Shaping a nanobody against a Knr4/Smi1-like protein

We begin with a nanobody of 115 residues that sits on a Knr4/Smi1-like domain-containing protein, meeting it with both its CDR loops and a face of its framework. Every structure and binding effect here is computed, and none has been measured in a laboratory.

The target sequence is: MATLDDITALLGEPRFHWSDPAPWDRLEQELGVRFPADFREIADAYGPILINGQVSLDHPGHATRNLGETIKEEIGFWLEEDADQENIPSRAGALPGELLPVATGSQGETVFLRVPESPSEPWAVGVHEWDSFSFVLHEKPFGDWLLAYLKNEDATMYSSESEPGRPFYEPTK

The starting design is: QLQLVESGGGLVQAGGSMRLSCAASRNNSDMINGWHRQAPGKQRELVAKISADVVHYADSVKGRFTISRDNTKNTVYLQMNSLKVEDTAVYYCAAQESRSSRGYWGQGTQVTVSS

The two are predicted to dock like this:
């Protein structure tokens, strides 16, 4: 399992360092889930960021890049009659076995956490691509998925060939 | 809430040119705008997309097709040159919010390239 140190070694030093658990407690109570520890730790360390100009990650404590608002908006979109619901294998949502949308990509990607069916099952990462109407489930924790993405390994998301380079991030406003 | 209307399709001989237009009902300059196509019996595929200053083309159309945008008219264009029979498809205008999964599609316009 990837650690925060593994992520920082590639992505660079985090600068957010959120320490108040209250925004997470409120979001988890609202959704009825407990986010995996690695997801919370990465989000707390980095805050709202844009990774490689592509992956947008928000934070539940941030006023304008609020993760809870993003999740609710995304669930609402995926449940609309004209959405691409048929192109994901489970319902968008926070119930066991559902796909919880937690991040978006600048090229039309949606990153989901698959909620475990039971406490003994692990979380997983699903990626939907608008360009190809495809969905891939990665049976790995968010930290491991993110590390694969940062290394240009099998994460479903690809850097544009017009912008090759080392992984980077920018804080979002 | 965003409506996209394609125009400009039709019948054209191989080697010819055609320009598709996509009018948006409101400002779409902050979005990923693109063109997809679907040939009979095939999956819909990306043809071209434009986001801010960056354009991207499918390999099969590079050098022949050009996507452009007029933000004063909320209109996206696809200029198609050197058309081939395999370019025959229904062409769909698309827009995608840059920070969400919300996307919008036009009704499609038929392009038929005859030999």
């Amino acid at each position: 399992m990837a650690t925060l140190d593994d992520i920082t070694a590639l992505l660079g030093e985090p600068r957010f360092h959120w320490s108040d658990p209250a925004p997470w407690d409120r979001l988890e109570q609202e959704l009825g889930v407990r986010f995996p520890a690695d997801f919370r730790e990465i989000a707390d360390a980095y805050g709202p960021i844009l990774i490689n100009g592509q992956v947008s990650l928000d934070h539940p404590g941030h006023a304008t890049r609020n993760l809870g608002e993003t999740i609710k908006e995304e669930i609402g979109f995926w449940l609309e009659e004209d959405a691409d619901q048929e192109n994901i294998p489970s319902r968008a949502g926070a119930l066991p076995g559902e796909l919880l949308p937690v991040a978006t990509g600048s090229q039309g990607e949606t990153v989901f956490l698959r909620v475990p069916e039971s406490p003994s099952e692990p979380w997983a990462v699903g990626v939907h691509e608008w360009d190809s109407f495809s969905f891939v489930l990665h049976e790995k924790p968010f930290g491991d998925w993110l590390l694969a993405y940062l290394k240009n390994e099998d994460a479903t998301m690809y850097s544009s060939e017009s912008e090759p380079g080392r992984p980077f991030y920018e804080p979002t406003k | 809430q965003l409506q996209l209307v394609e125009s400009g399709g039709g019948l054209v001989q191989a080697g010819g040119s055609m320009r598709l237009s996509c009018a948006a009902s409101r400002n779409n300059s902050d979005m990923i705008n693109g063109w997809h196509r679907q040939a009979p019996g095939k999956q819909r595929e990306l043809v071209a997309k434009i986001s801010a200053d960056v354009v991207h083309y499918a390999d099969s159309v590079k050098g022949r097709f050009t996507i452009s945008r007029d933000n004063t008219k909320n209109t996206v264009y696809l200029q198609m040159n050197s058309l081939k029979v395999e370019d025959t498809a229904v062409y769909y205008c698309a827009a995608q919010e840059s920070r969400s999964s919300r996307g919008y599609w036009g009704q499609g316009t038929q392009v038929t390239v005859s030999s």

Numbering runs sequentially along each chain and follows no antibody scheme. The binder's CDR3 lies against a target helix bearing Glu74, Phe77 and Trp78, while its framework gathers around the target's Trp130, Asp131 and Phe133. CDR1 reaches the target's Ser106 and Gln107. All edits are to the binder.

The first step combines Lys49→Ala in CDR2 with Arg102→Asn in CDR3. Lys49 forms a salt bridge with target Asp131, and Arg102 rests on target Phe77. One would expect this variant to bind more weakly than the starting design, so it is set aside. It has no reliable modelled pose. Losing the salt bridge may matter, but we cannot separate the two edits.

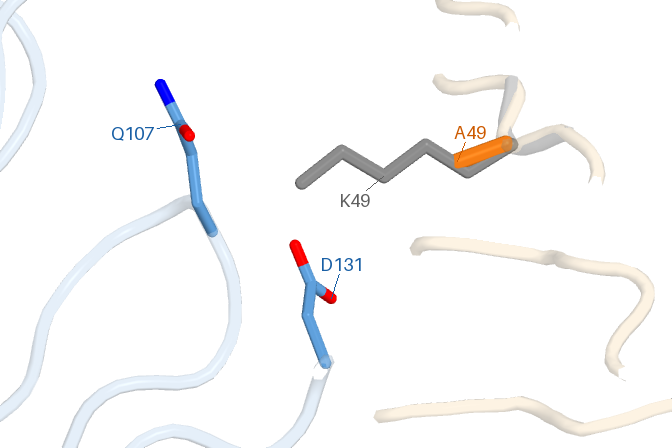
Lys49→Ala is laid onto the earlier design's pose near target Gln107 and Asp131, with the old side chain gray, the new one orange and the target's residues blue. Dashes in these pictures mark polar contacts in a single prediction; the text follows the consensus of the predictions, so the two can differ.

Next comes Ser98→Pro in CDR3, where the serine grazes target Gly105 and Ser106. Following this edit, predicted binding is enhanced, and we keep it. The proline makes no lasting contact itself, but the nanobody shifts. Its Lys49 meets target Gln107, and its Gln96 hydrogen-bonds to the backbone of target Gly108, while its His36 leaves target Trp130. Proline restricts the backbone, so it may hold the loop in a useful shape.

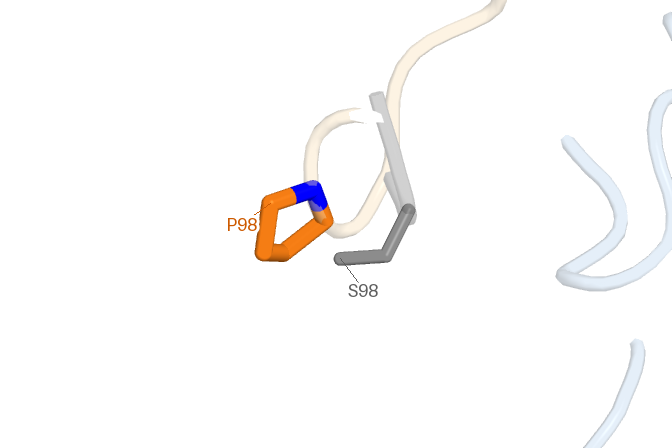
Ser98→Pro is shown with no target residue close enough to be drawn.

Now we pair Ala52→Ser in CDR2 with Ser100→His in CDR3. Ala52 has no regular partner, and Ser100 only brushes target Glu74 and Thr104. Carrying these edits, the modelled complex appears far less stable than the best design so far, and both are dropped. The variant cannot be placed with confidence, so contacts do not explain the loss.

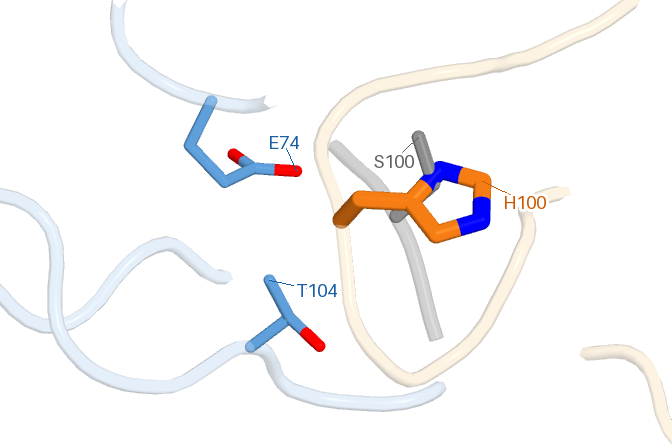
Ser100→His is laid onto the earlier design's pose beside target Glu74 and Thr104.

The following step makes Asp53→Trp and Arg102→Met. Asp53, in CDR2, has no consistent contact, whereas Arg102 lies on target Phe77 and now also forms a salt bridge with target Glu80. It seems that this pair is strongly unfavorable to predicted binding, and we leave it behind. No dependable pose emerges. Methionine cannot supply the charge for that bridge, though the bulky tryptophan could also be responsible.

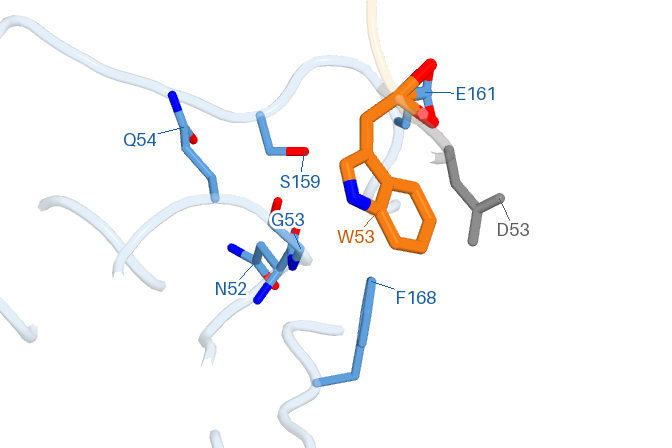
Asp53→Trp is shown with target residues including Asn52, Gln54 and Phe168.

We turn to Arg99→Phe in CDR3. The arginine touches target Ser56 and Arg65, which brings like charges together. One would expect this variant to bind more tightly than the best design so far, and it is carried forward. The pose shifts, and Phe99 settles against target Leu50, Ser56 and the stretch from Thr104 to Ser106, with backbone hydrogen bonds to Thr104 and Gly105. The likely benefit is that a neutral ring fills this surface while removing the repulsion.

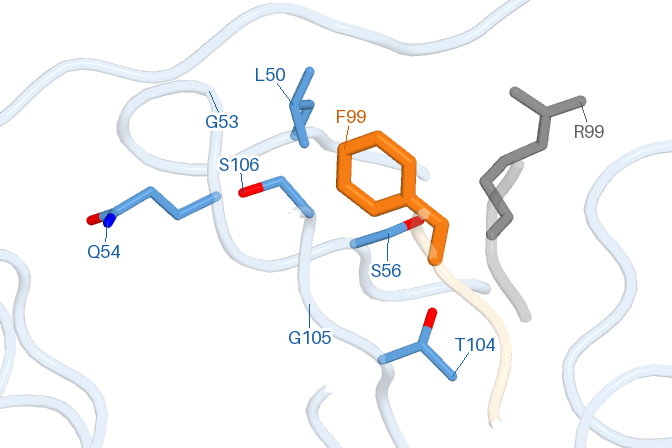
Arg99→Phe is shown among target residues including Leu50, Ser56, Thr104 and Gly105.

Then comes Lys49→Gln, replacing a lysine that hydrogen-bonds to target Gln107 and pairs with target Asp131. Following this edit, predicted binding is sharply reduced, so the lysine stays. Glutamine preserves the hydrogen bond but loses the salt bridge, which suggests that the positive charge is what counts here.

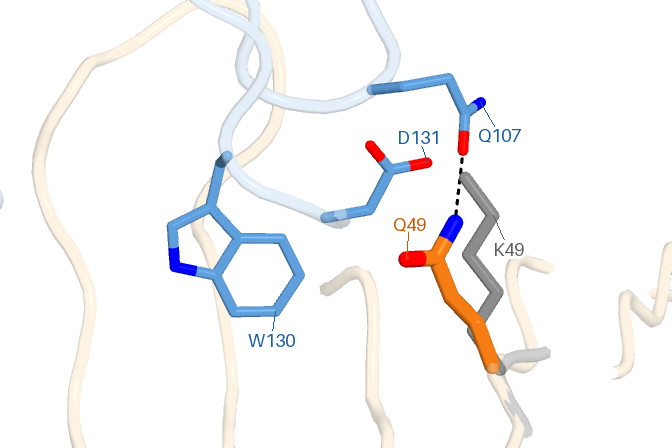
Lys49→Gln is shown with target Gln107, Trp130 and Asp131.

The next step joins Ser51→Glu in CDR2 with Ser100→Lys. Ser51 skims target Gln107, and Ser100 has only glancing contacts around target Glu74 and Thr104. Carrying both edits, the modelled complex appears more stable than the best design so far, and both are kept. Glu51 hydrogen-bonds to target Gln107, and Lys100 forms a salt bridge with target Glu73. The longer side chains seem to reach partners the serines could not, though either might account for the gain.

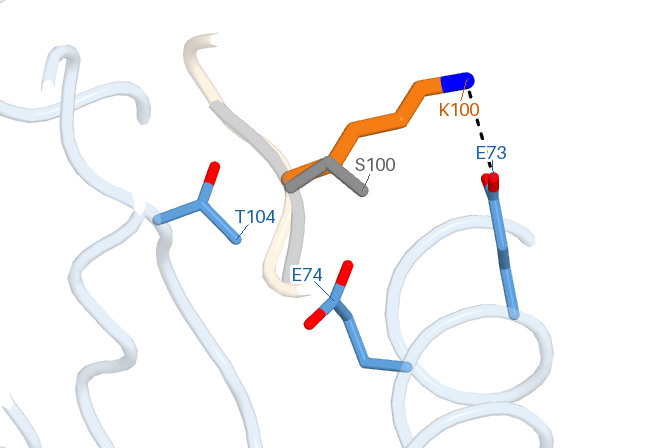
Ser100→Lys is shown with target Glu73, Glu74 and Thr104.

Consider Ser101→Asn in CDR3. This serine nestles against target Phe77 and Trp78 and hydrogen-bonds to target Glu74, Trp78 and Thr110. It seems that the edit is highly unfavorable to predicted binding, and it is discarded. Asparagine retains only a contact with Trp78, and the hydrogen bonds disappear. The site probably fits a small hydroxyl too closely to accept a larger group, even a polar one.

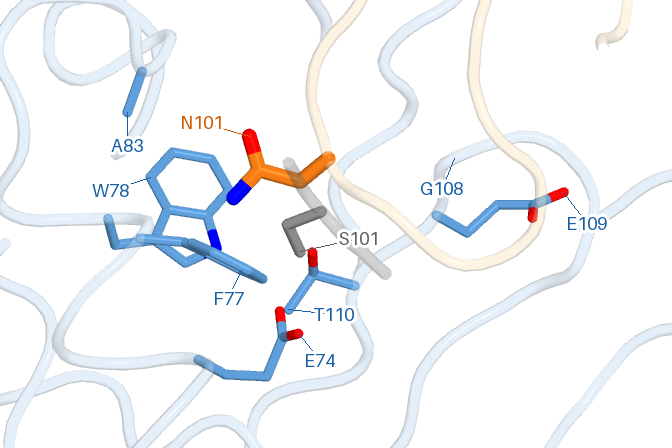
Ser101→Asn is shown among target residues including Glu74, Phe77, Trp78 and Thr110.

Further along CDR3, we try Arg102→Pro with Gly103→Leu. Arg102 engages target Phe77 and Glu80, while Gly103 just grazes that same ring. One would expect this variant to bind far more weakly than the best design so far, so neither edit survives. Its pose is uncertain. Proline removes the charge, and both replacements restrict the backbone, so the loop may lose its shape as well as a salt bridge.

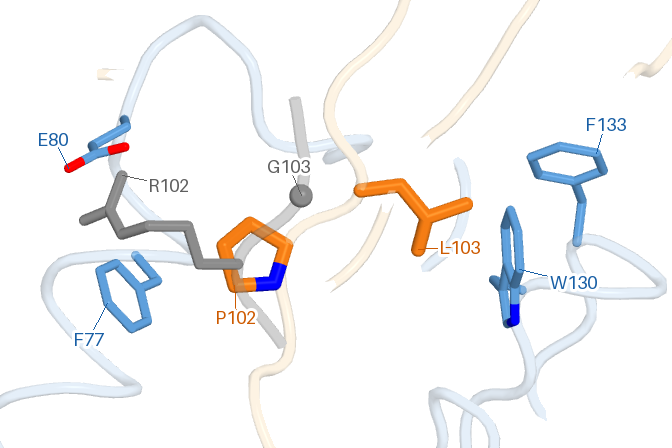
Arg102→Pro and Gly103→Leu are shown with target Phe77, Glu80, Trp130 and Phe133.

Another step brings Glu51→Leu and Ser101→Leu. Glu51 hydrogen-bonds to target Gln107, and Ser101 to target Glu74, Trp78 and Thr110. Following these edits, predicted binding is greatly reduced, and we keep neither. There is no trustworthy pose to inspect, but leucine side chains cannot make those bonds, and crowding at position 101 would fit the asparagine result.

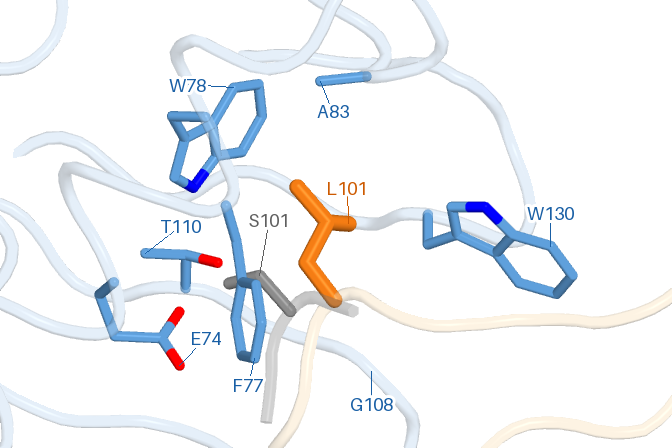
Ser101→Leu is shown among target residues including Glu74, Trp78, Thr110 and Trp130.

Now take Pro98→Tyr with Arg102→Asn. Pro98 lightly touches target Gly105 and Ser106, and Arg102 spans target Phe77 and Glu80. Carrying this pair, the modelled complex appears less stable than the best design so far, and we pass it over. Tyr98 merely skims target Ser106, while Asn102 stays on target Phe77 without the salt bridge. The cost could come from the missing charge, a looser loop, or both.

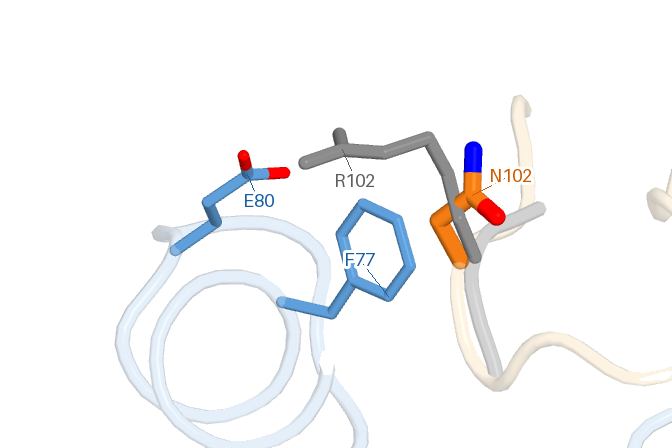
Arg102→Asn is shown with target Phe77 and Glu80.

With Lys49→Val, we return to the lysine that bonds to target Gln107 and Asp131. It seems that valine is very unfavorable to predicted binding, so Lys49 remains. The short, nonpolar side chain holds neither partner. As with glutamine, the loss points to a need for a positive charge within reach of Asp131.

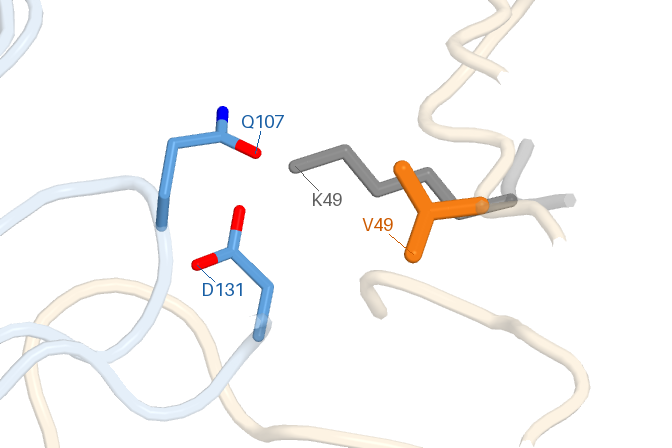
Lys49→Val is shown with target Gln107 and Asp131.

Next, Glu51→Leu is paired with Gln96→Lys in CDR3. Glu51 hydrogen-bonds to target Gln107, while Gln96 lies against target Gly108 and Trp130 and hydrogen-bonds to the latter. One would expect this variant to bind more weakly than the best design so far, and it is not kept. Leu51 finds no stable partner, and Lys96 keeps its neighbors but loses its hydrogen bond. Either loss could matter. The milder decline hints that Ser101→Leu did much of the damage in the earlier pairing.

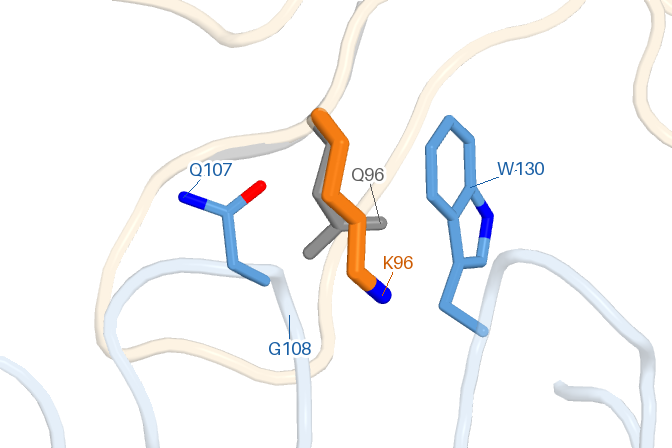
Gln96→Lys is shown with target Gln107, Gly108 and Trp130.

We then combine Asn28→Thr in CDR1 with Gly103→Arg. Asn28 has no persistent contact, and Gly103 only brushes target Phe77. Following these edits, predicted binding is enhanced, and both go forward. Arg103 lies on target Trp130, hydrogen-bonds to the backbone of target Gln107 and forms a salt bridge with target Asp131, while the binder's His36, Ala94 and Gln96 stop pressing on Trp130. Thr28 still lacks a partner, so the arginine is the likelier contributor, although it is not tested alone.

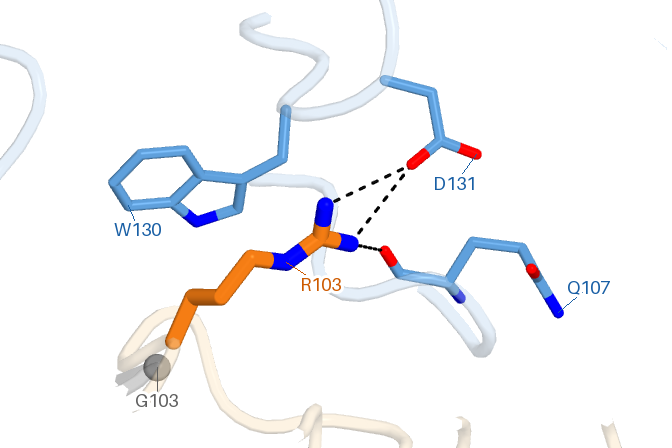
Gly103→Arg is shown with target Gln107, Trp130 and Asp131.

The next pair is Lys100→Asn and Arg103→Leu. Lys100 pairs with target Glu73, and Arg103 engages target Gln107, Trp130 and Asp131. Carrying these edits, the modelled complex appears much less stable than the best design so far, and both are rejected. Asn100 touches target Phe77 and Leu103 still covers target Trp130, but that packing apparently cannot replace the lost salt bridges and hydrogen bonding.

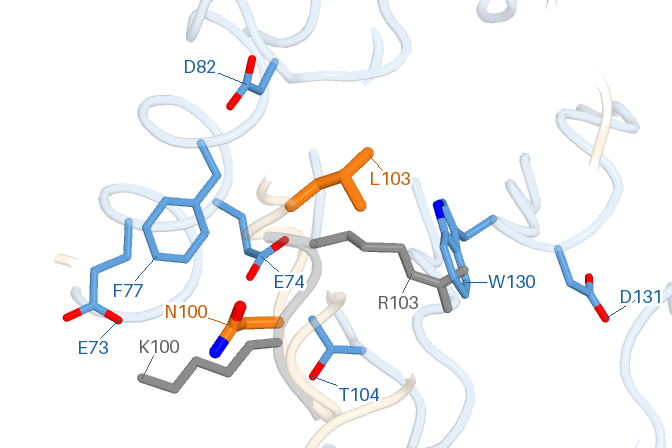
Lys100→Asn and Arg103→Leu are shown with target residues including Glu73, Phe77, Trp130 and Asp131.

Now comes Arg103→Tyr alone, replacing the same arginine against target Gln107, Trp130 and Asp131. It seems that tyrosine is unfavorable to predicted binding, so the arginine stays. The ring keeps the contact with Trp130 but loses the hydrogen bond and salt bridge. This suggests that arginine offers more here than bulk.

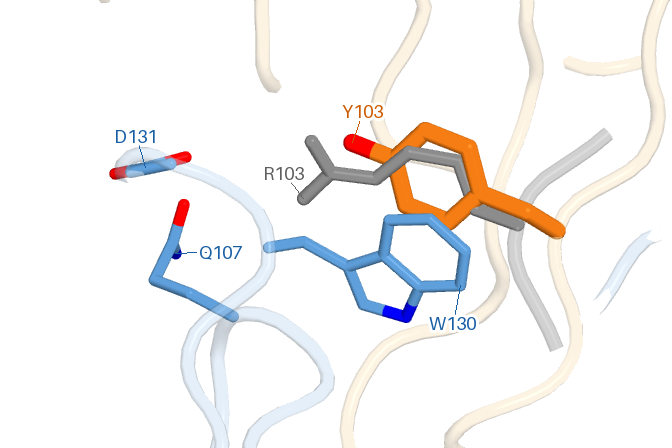
Arg103→Tyr is shown with target Gln107, Trp130 and Asp131.

The best design overall therefore carries Asn28→Thr, Ser51→Glu, Ser98→Pro, Arg99→Phe, Ser100→Lys and Gly103→Arg. It is predicted to bind far better than the starting design, and its interface is modelled with confidence.

Its sequence is: QLQLVESGGGLVQAGGSMRLSCAASRNTSDMINGWHRQAPGKQRELVAKIEADVVHYADSVKGRFTISRDNTKNTVYLQMNSLKVEDTAVYYCAAQEPFKSRRYWGQGTQVTVSS

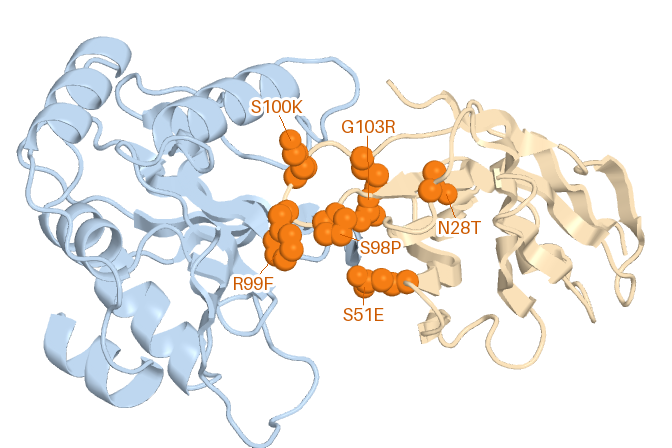
The whole final complex is shown with the target pale blue, the binder pale orange and the side chains that differ from the start as orange spheres.

So what does this target want from a binder? The predictions favor positive side chains facing its acidic residues: Lys49 and Arg103 at target Asp131 and, on the less direct evidence of paired edits, Lys100 at target Glu73 and Arg102 at target Glu80. At binder position 99, near target Arg65, they prefer a neutral aromatic ring, with proline just before it. They favor a small hydroxyl at 101 and, more tentatively, hydrogen-bonding side chains at 51 and 96, while the framework, including Trp105, covers target Trp130 and Phe133. They argue against enlarging Ser101, placing like charges together, or trading a salt bridge for a neutral side chain, even one that still touches the target.